The target was a tail assembly chaperone.

Target sequence: MATTRTSKAAAQAEDAAEEAVDEVWLKLQTENHIPPIVIKAPGHDVLTLVEPTKDQIDAWRNAKDVEAGERALFGDQFDLVHEIFDNKPVHIWENFNVMYLKHMFGTTGDDDLKG

Starting nanobody, numbered sequentially along the chain: DVQLVESGGGLVQAGGSLRLSCAASGFTIDDFSMYWGRQAPGKGREWVSGIDRLSGDTAYASSVKGRFTISRDNAKNTLYLQMNNLKPEDTALYYCVKIPGLLSPYSLDLEGLFYWGQGTQVTVSS

Predicted complex (target, then binder):
């Protein structure tokens, strides 16, 4: 097998052995799916933040500075995040942080949301 | 790679003092909120003292306030905990913690995402 099975194998008409392998993969993909965050701020392109991969989480935890961590989490949307939020009142940035963390990592309780 | 290496623990008599160090590598310590935690035998983890990345403000658990002082030396990339008037109940494994950006010390159910040192043992004899 020269390619990964992450994006497609589940939809293929395959023999029983490959279908059994893809069935476990399908379950892993679909259970507890986290949809993207979509933000449409006036005067900006649509911001779309997908669930970070394990590699992105690892890079975020190991980041040498805050910017490197945010680049890991937001990927190609990093510049747009800062275009939207950097010149806004700081509470808007804080509200975004809370929403992002709750969405991607689940409910953290009221105490977890007090910045 | 991020590393946190604690040192300065040991055996000390009640009323004594110790200074713990946390040497950090792979990141700049003043870019992240950091804290000292401890874990006594058979007990859960306890937050002891923290320093905020933005303000530099310090905070302390009520059980150590007035006795412990958190500080950092940015030139040495090292976090410190000065512990004075030590008591037997201060006996624990002490560890430093890096909090990734976006998270706060109040994100306790996400502490699995924090970066943890291995710890240094402090034992206070009566």
């Amino acid at each position: 097998m020269a390619t990964t099975r992450t994006s497609k194998a589940a939809a293929q008409a395959e023999d029983a052995a490959e279908e059994a392998v893809d069935e476990v993969w399908l379950k892993l993909q679909t259970e507890n799916h986290i949809p993207p965050i979509v933000i449409k701020a006036p005067g900006h392109d649509v911001l779309t933040l997908v669930e970070p991969t394990k590699d992105q989480i690892d890079a975020w935890r190991n980041a040498k500075d805050v910017e490197a961590g945010e680049r890991a989490l937001f990927g190609d949307q990093f510049d747009l995040v800062h275009e939207i939020f950097d010149n806004k009142p700081v509470h808007i940035w804080e509200n975004f942080n809370v929403m992002y963390l709750k969405h991607m990592f689940g409910t953290t309780g009221d105490d977890d949301l007090k910045g | 790679d991020v590393q946190l290496v604690e040192s300065g623990g040991g055996l000390v008599q009640a009323g004594g003092s110790l200074r713990l160090s946390c040497a950090a590598s792979g990141f700049t310590i003043d870019d992240f909120s950091m804290y000292w935690g401890r874990q006594a035998p058979g007990k859960g983890r306890e937050w002891v003292s923290g320093i905020d990345r933005l303000s530099g403000d310090t905070a302390y658990a009520s059980s150590v306030k007035g006795r412990f002082t958190i500080s950092r030396d940015n030139a040495k990339n090292t976090l410190y905990l000065q512990m004075n008037n030590l008591k037997p109940e201060d006996t624990a494994l002490y560890y430093c913690v890096k909090i990734p950006g976006l998270l706060s010390p109040y994100s306790l159910d996400l502490e699995g995402l924090f970066y943890w040192g291995q710890g240094t043992q402090v034992t206070v004899s009566s």

All structures and effects on binding described here were predicted computationally, and none was measured.

## Candidate 1: P100T, L110F

In the nanobody's CDR3 loop, P100 rested against the target's W60 and R61, and L110 against its F105 and T108. Replacing both was computed to be unfavorable, so the starting design remained the parent. No reliable binding geometry emerged. Losing proline's rigidity or crowding the surface with phenylalanine could each have been responsible.

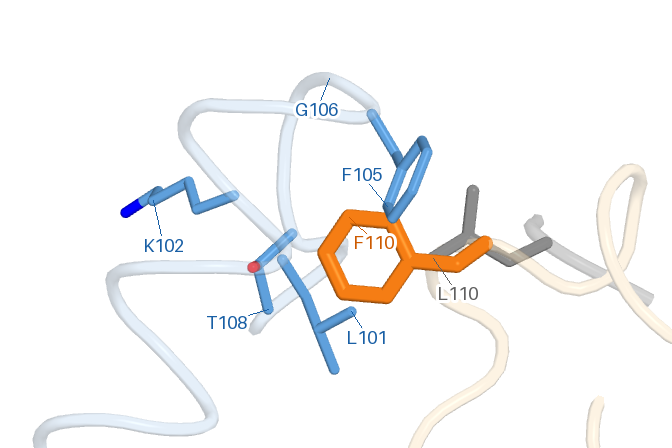
L110F near target L101, F105 and T108, with the old side chain gray, the new one orange and target residues blue. The close-ups each come from a single predicted structure, whose polar contacts are dashed; the description keeps to bonds found in a majority of the models.

## Candidate 2: G101P, F114G

Both CDR3 residues made backbone hydrogen bonds, G101 to target W60 and F114 to target R61. The candidate was superior by the score and became the parent. P101 kept the hydrogen bond and added contacts with target W60, V66, G69 and E70, whereas G114 only grazed R61, which binder P100 no longer touched. Proline plausibly filled space and stiffened the loop, though its contribution was not isolated.

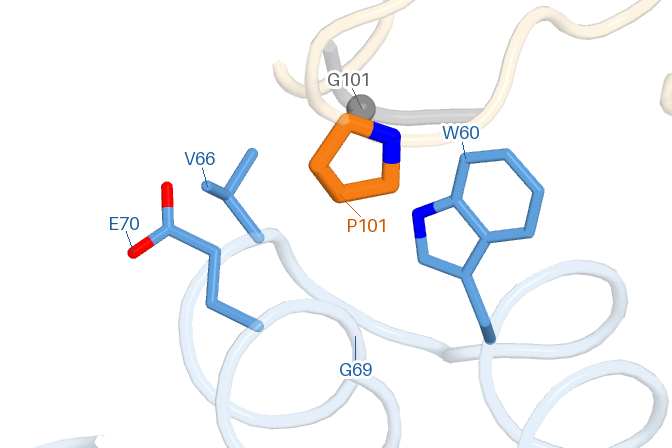
G101P beside target W60, V66, G69 and E70.

## Candidate 3: S33N

S33, in CDR1, had no lasting contact with the target. Its replacement left the score essentially unchanged, and the parent was kept. Asparagine also stayed clear, suggesting that this polar exchange lay outside the interface.

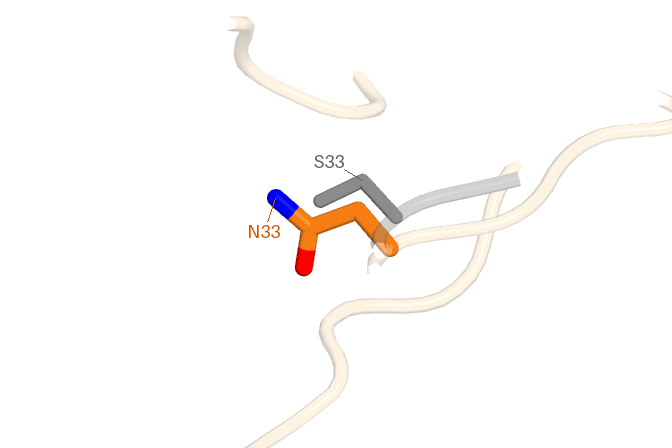
S33N, with no target residue near enough to draw.

## Candidate 4: L102W, Y106I

In CDR3, L102 nestled among target L73, F74, N97, Y100 and L101, while Y106 brushed target D110, D111 and L113. This pair proved inferior by the score and was dropped. The complex could not be modelled with confidence. Tryptophan may have been too bulky for the largely hydrophobic pocket, although Y106I could also have contributed.

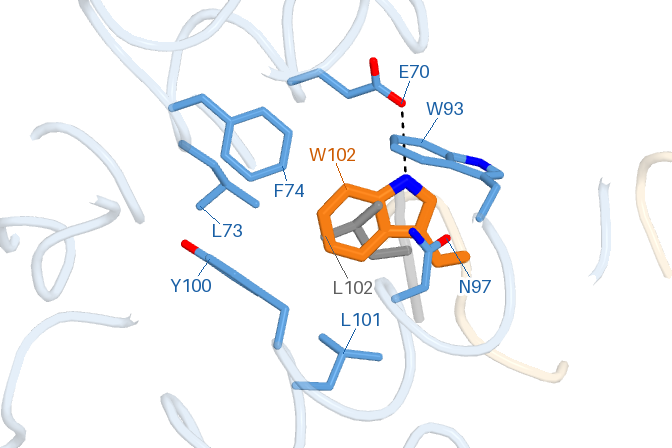
L102W among target L73, F74, W93, N97, Y100 and L101.

## Candidate 5: L103M

L103, also in CDR3, lay against target L101. Methionine was computed to be favorable and was carried forward. It touched both W60 and L101 of the target, and binder L102 gained contact with target E70. A longer, unbranched side chain probably bridged the two hydrophobic residues more easily.

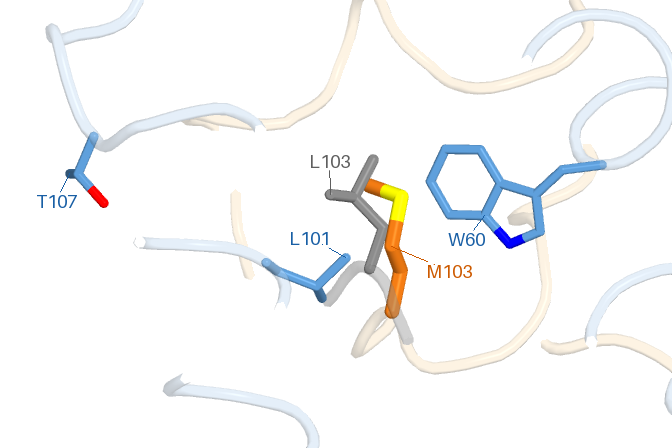
L103M near target W60, L101 and T107.

## Candidate 6: I29F, D31E

In CDR1, I29 made no persistent target contact, and D31 skimmed target K64 and V66. Superior by the score, this candidate became the parent. F29 remained off the target, but E31 hydrogen-bonded to the backbone of V66. Binder T28 gained hydrogen bonds to the target's K64 backbone, and binder S104 met target D110. Glutamate's extra reach may have helped, as might an indirect effect of F29 on loop shape.

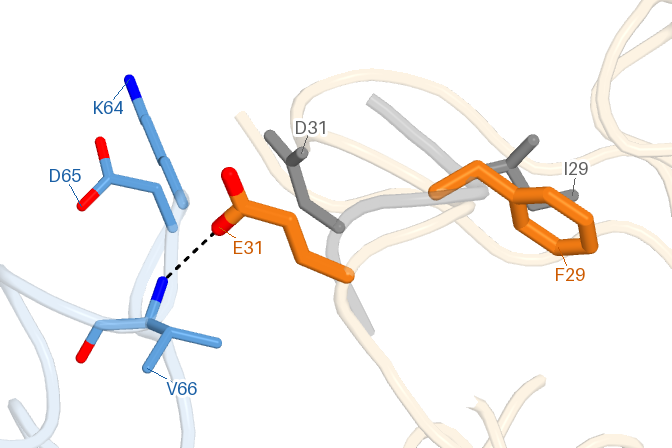
D31E and I29F, with target K64, D65 and V66.

## Candidate 7: Y106D, S107T, L108T

Within CDR3, Y106 shared a backbone hydrogen bond with target L113 and touched K114. S107 bonded to the target's T108 backbone and touched G109, while L108 leaned on target L113. The three replacements were computed to be about neutral and were not retained. None of the new residues held a target contact, and binder S104 lost target D110. These contacts with the target's C-terminal tail apparently mattered little.

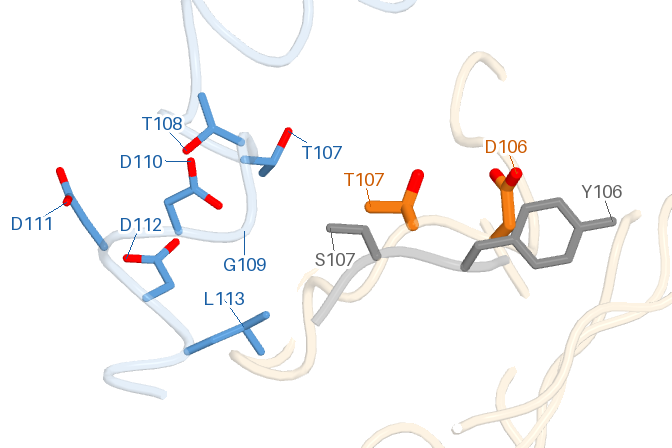
S107T and Y106D beside the target segment from T107 to L113.

## Candidate 8: L108P

The parent's L108 still leaned on target L113. With proline there, the score hardly moved, and the parent stood. That contact disappeared, as did the one between binder S104 and target D110, again suggesting that the tail offered little.

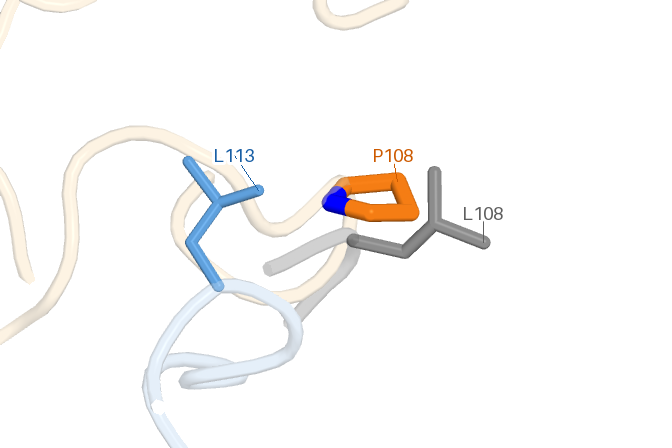
L108P near target L113.

## Candidate 9: S33N, S55T

Neither S33 in CDR1 nor S55 in CDR2 engaged the target consistently. The candidate was roughly level by the score and was set aside. Both new residues stayed out of contact, probably explaining the indifference. Elsewhere, binder L102 traded target E70 for W93, and binder Y115 lost target N62.

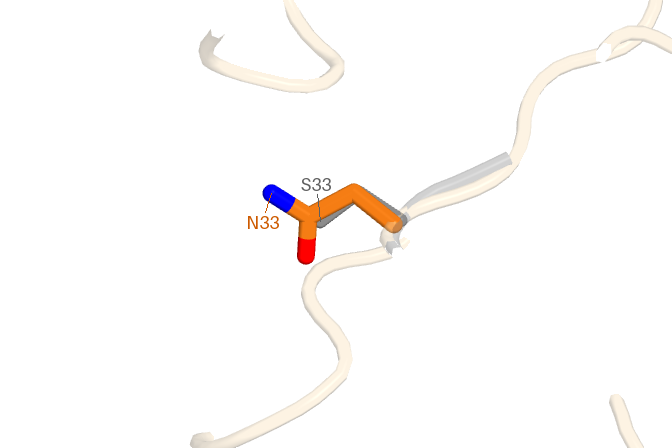
S33N, with no target residue within drawing range.

## Candidate 10: I99A, Y106D, E111I

Of these CDR3 residues, only Y106 held on to the target, through the L113 backbone and K114. Together the replacements were computed to be favorable, giving a new parent. None of the new side chains settled on the target. Binder L110 gained target L101, but S104 lost target D110, and binder G112 and G114 lost backbone hydrogen bonds to target R61. The contacts did not readily explain the gain, and no single replacement could be credited.

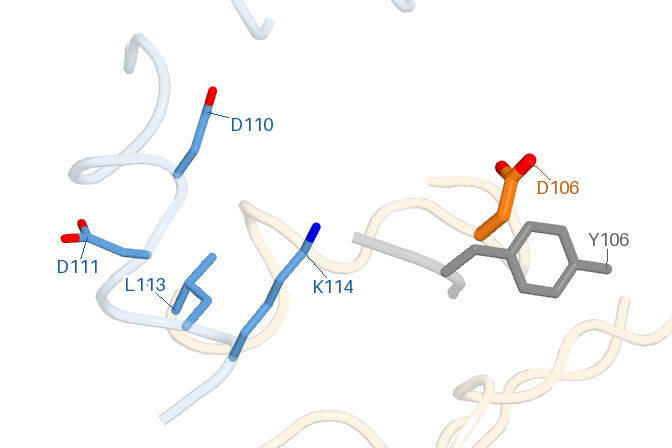
Y106D near target D110, D111, L113 and K114.

## Candidate 11: P101M

Binder P101 touched target W60, V66 and G69, and its backbone hydrogen-bonded to W60. Methionine was far inferior by the score and was rejected. The nanobody shifted, with M101 reaching target W60, L73, N97 and L101 but lacking the hydrogen bond. Binder L102 lost target F74 and N97, and binder F32 lost target K64. The long side chain seemingly intruded on L102's pocket, where compact proline had left room.

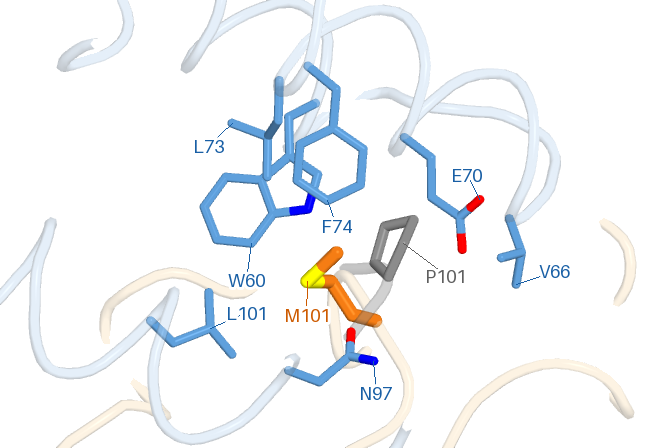
P101M among target W60, V66, L73, N97 and L101.

## Candidate 12: D109N

In CDR3, D109 sat close to the like-charged target D110. Exchanging it for the amide made no appreciable difference to the score, so the parent was kept. N109 rested against D110 without the charge clash, implying that repulsion at this probably exposed site had cost little.

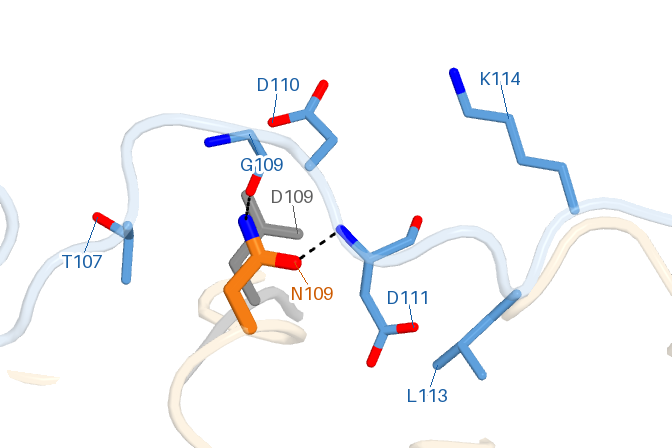
D109N near target G109, D110 and D111.

## Candidate 13: G26T, F32R, Y115F

In CDR1, G26 grazed target K64, and F32 covered target K64, D65 and V66. In CDR3, Y115 lightly touched target R61 and N62. The combination was computed to be strongly unfavorable and was discarded. No dependable docking arrangement was found. F32R was a plausible cause, since it exchanged an aromatic surface for a positive charge near K64, but it was not tested alone.

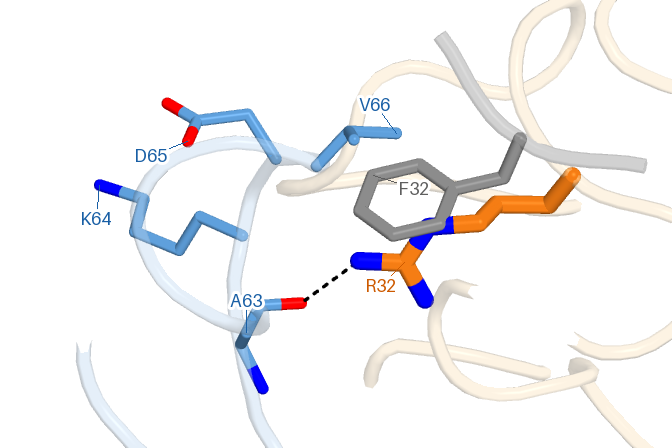
F32R beside target A63, K64, D65 and V66.

## Candidate 14: F27H

F27, in CDR1, lay against target K64. By the score, histidine was about equivalent, and the parent stayed. H27 preserved the contact, so either flat ring seemed adequate beside the lysine.

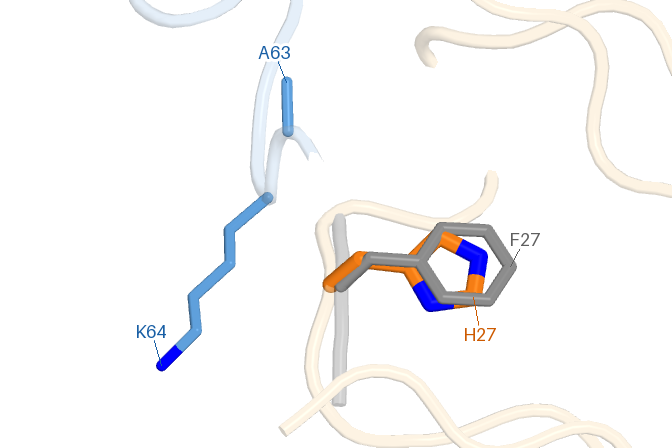
F27H near target A63 and K64.

## Candidate 15: L102Y, D109Y, L110E

In CDR3, L102 filled the pocket of target L73, F74, W93, N97, Y100 and L101. D109 neighbored target D110, and L110 touched target L101 and F105. This candidate fell far below the parent by the score and was abandoned. The binder moved, and Y102 met target V66, E70, W93 and N97, hydrogen-bonding to E70. Y109 and E110 had no stable contacts, and binder P101 lost target G69. One new hydrogen bond probably could not repay the loss of hydrophobic packing at two sites.

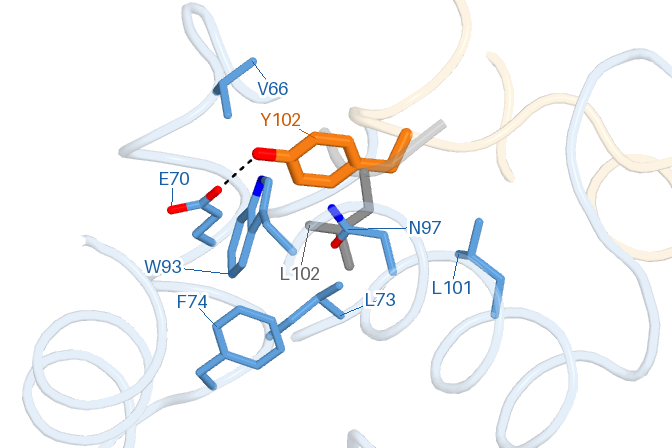
L102Y among target V66, E70, L73, F74, W93 and N97.

## Candidate 16: L108P

In the current parent, L108 only brushed target L113. Proline was computed to be favorable here and was adopted. P108 had no regular target contact, so contacts offered no explanation. Since the same replacement had been neutral in candidate 8, any benefit from loop stiffening presumably depended on the changes introduced in candidate 10.

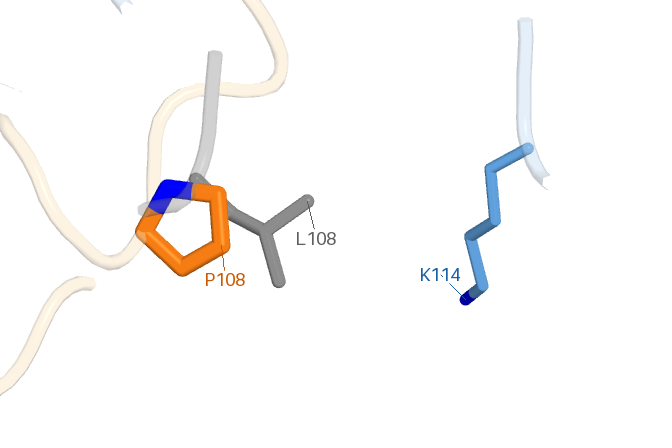
L108P near target K114.

## Candidate 17: L102G, Y115N

Binder L102 occupied its hydrophobic pocket, and Y115 skimmed target R61 and N62. The pair was markedly inferior by the score, leaving the parent in place. G102 made only a backbone hydrogen bond to target N97, while N115 bonded to target N62. Binder P100 and P101 gained target R61 and A63, respectively, but F32 lost target V66 and M103 lost target L101. Emptying the pocket was the likeliest cause, though Y115N accompanied it.

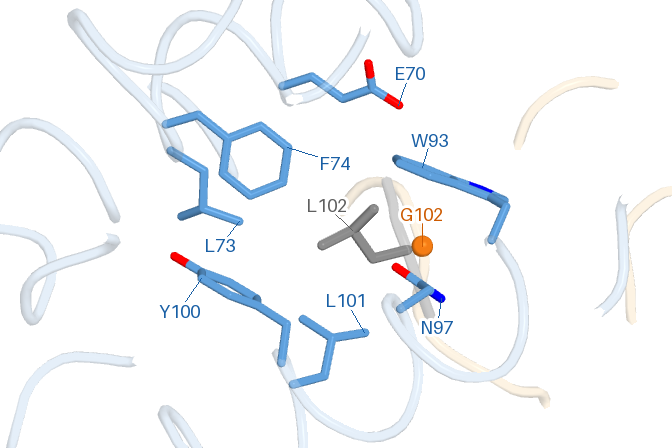
L102G among target L73, F74, W93, N97, Y100 and L101.

## What the predictions favored

Candidate 16 was the best design overall, far superior to the start by the score and with a confidently predicted interface. It carried I29F, D31E, I99A, G101P, L103M, Y106D, L108P, E111I and F114G.

Its sequence: DVQLVESGGGLVQAGGSLRLSCAASGFTFDEFSMYWGRQAPGKGREWVSGIDRLSGDTAYASSVKGRFTISRDNAKNTLYLQMNNLKPEDTALYYCVKAPPLMSPDSPDLIGLGYWGQGTQVTVSS

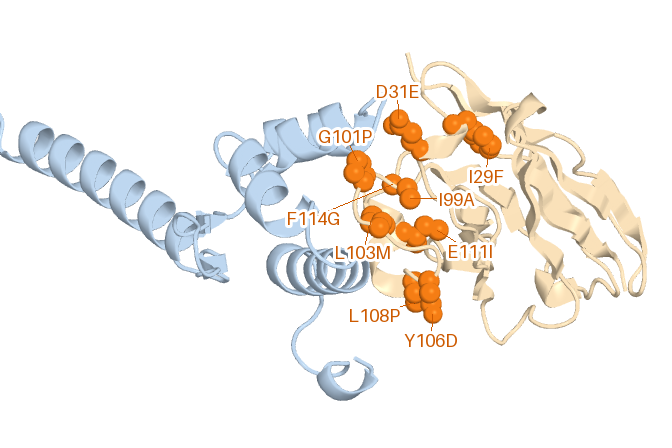
The whole final complex, with the target pale blue, the binder pale orange and side chains differing from the start as orange spheres.

The predictions favored a hydrophobic CDR3 fitted against the target's helices. Compact P101 sat beside target W60, V66 and G69, L102 filled the neighboring pocket, and flexible M103 bridged target W60 and L101. Binder P100 also touched W60, while binder L110 and L113 covered target F105.

A second anchor lay around the target's K64 loop. It suited rings at binder positions 27 and 32, with T28, E31 and K98 hydrogen-bonding to the target backbone. Contacts with the target's tail appeared dispensable.

The clearest thing to avoid was a long side chain at binder position 101. Candidates with a larger aromatic or glycine at 102, phenylalanine or glutamate at 110, or arginine at 32 were also predicted to bind less well, although each carried other replacements too.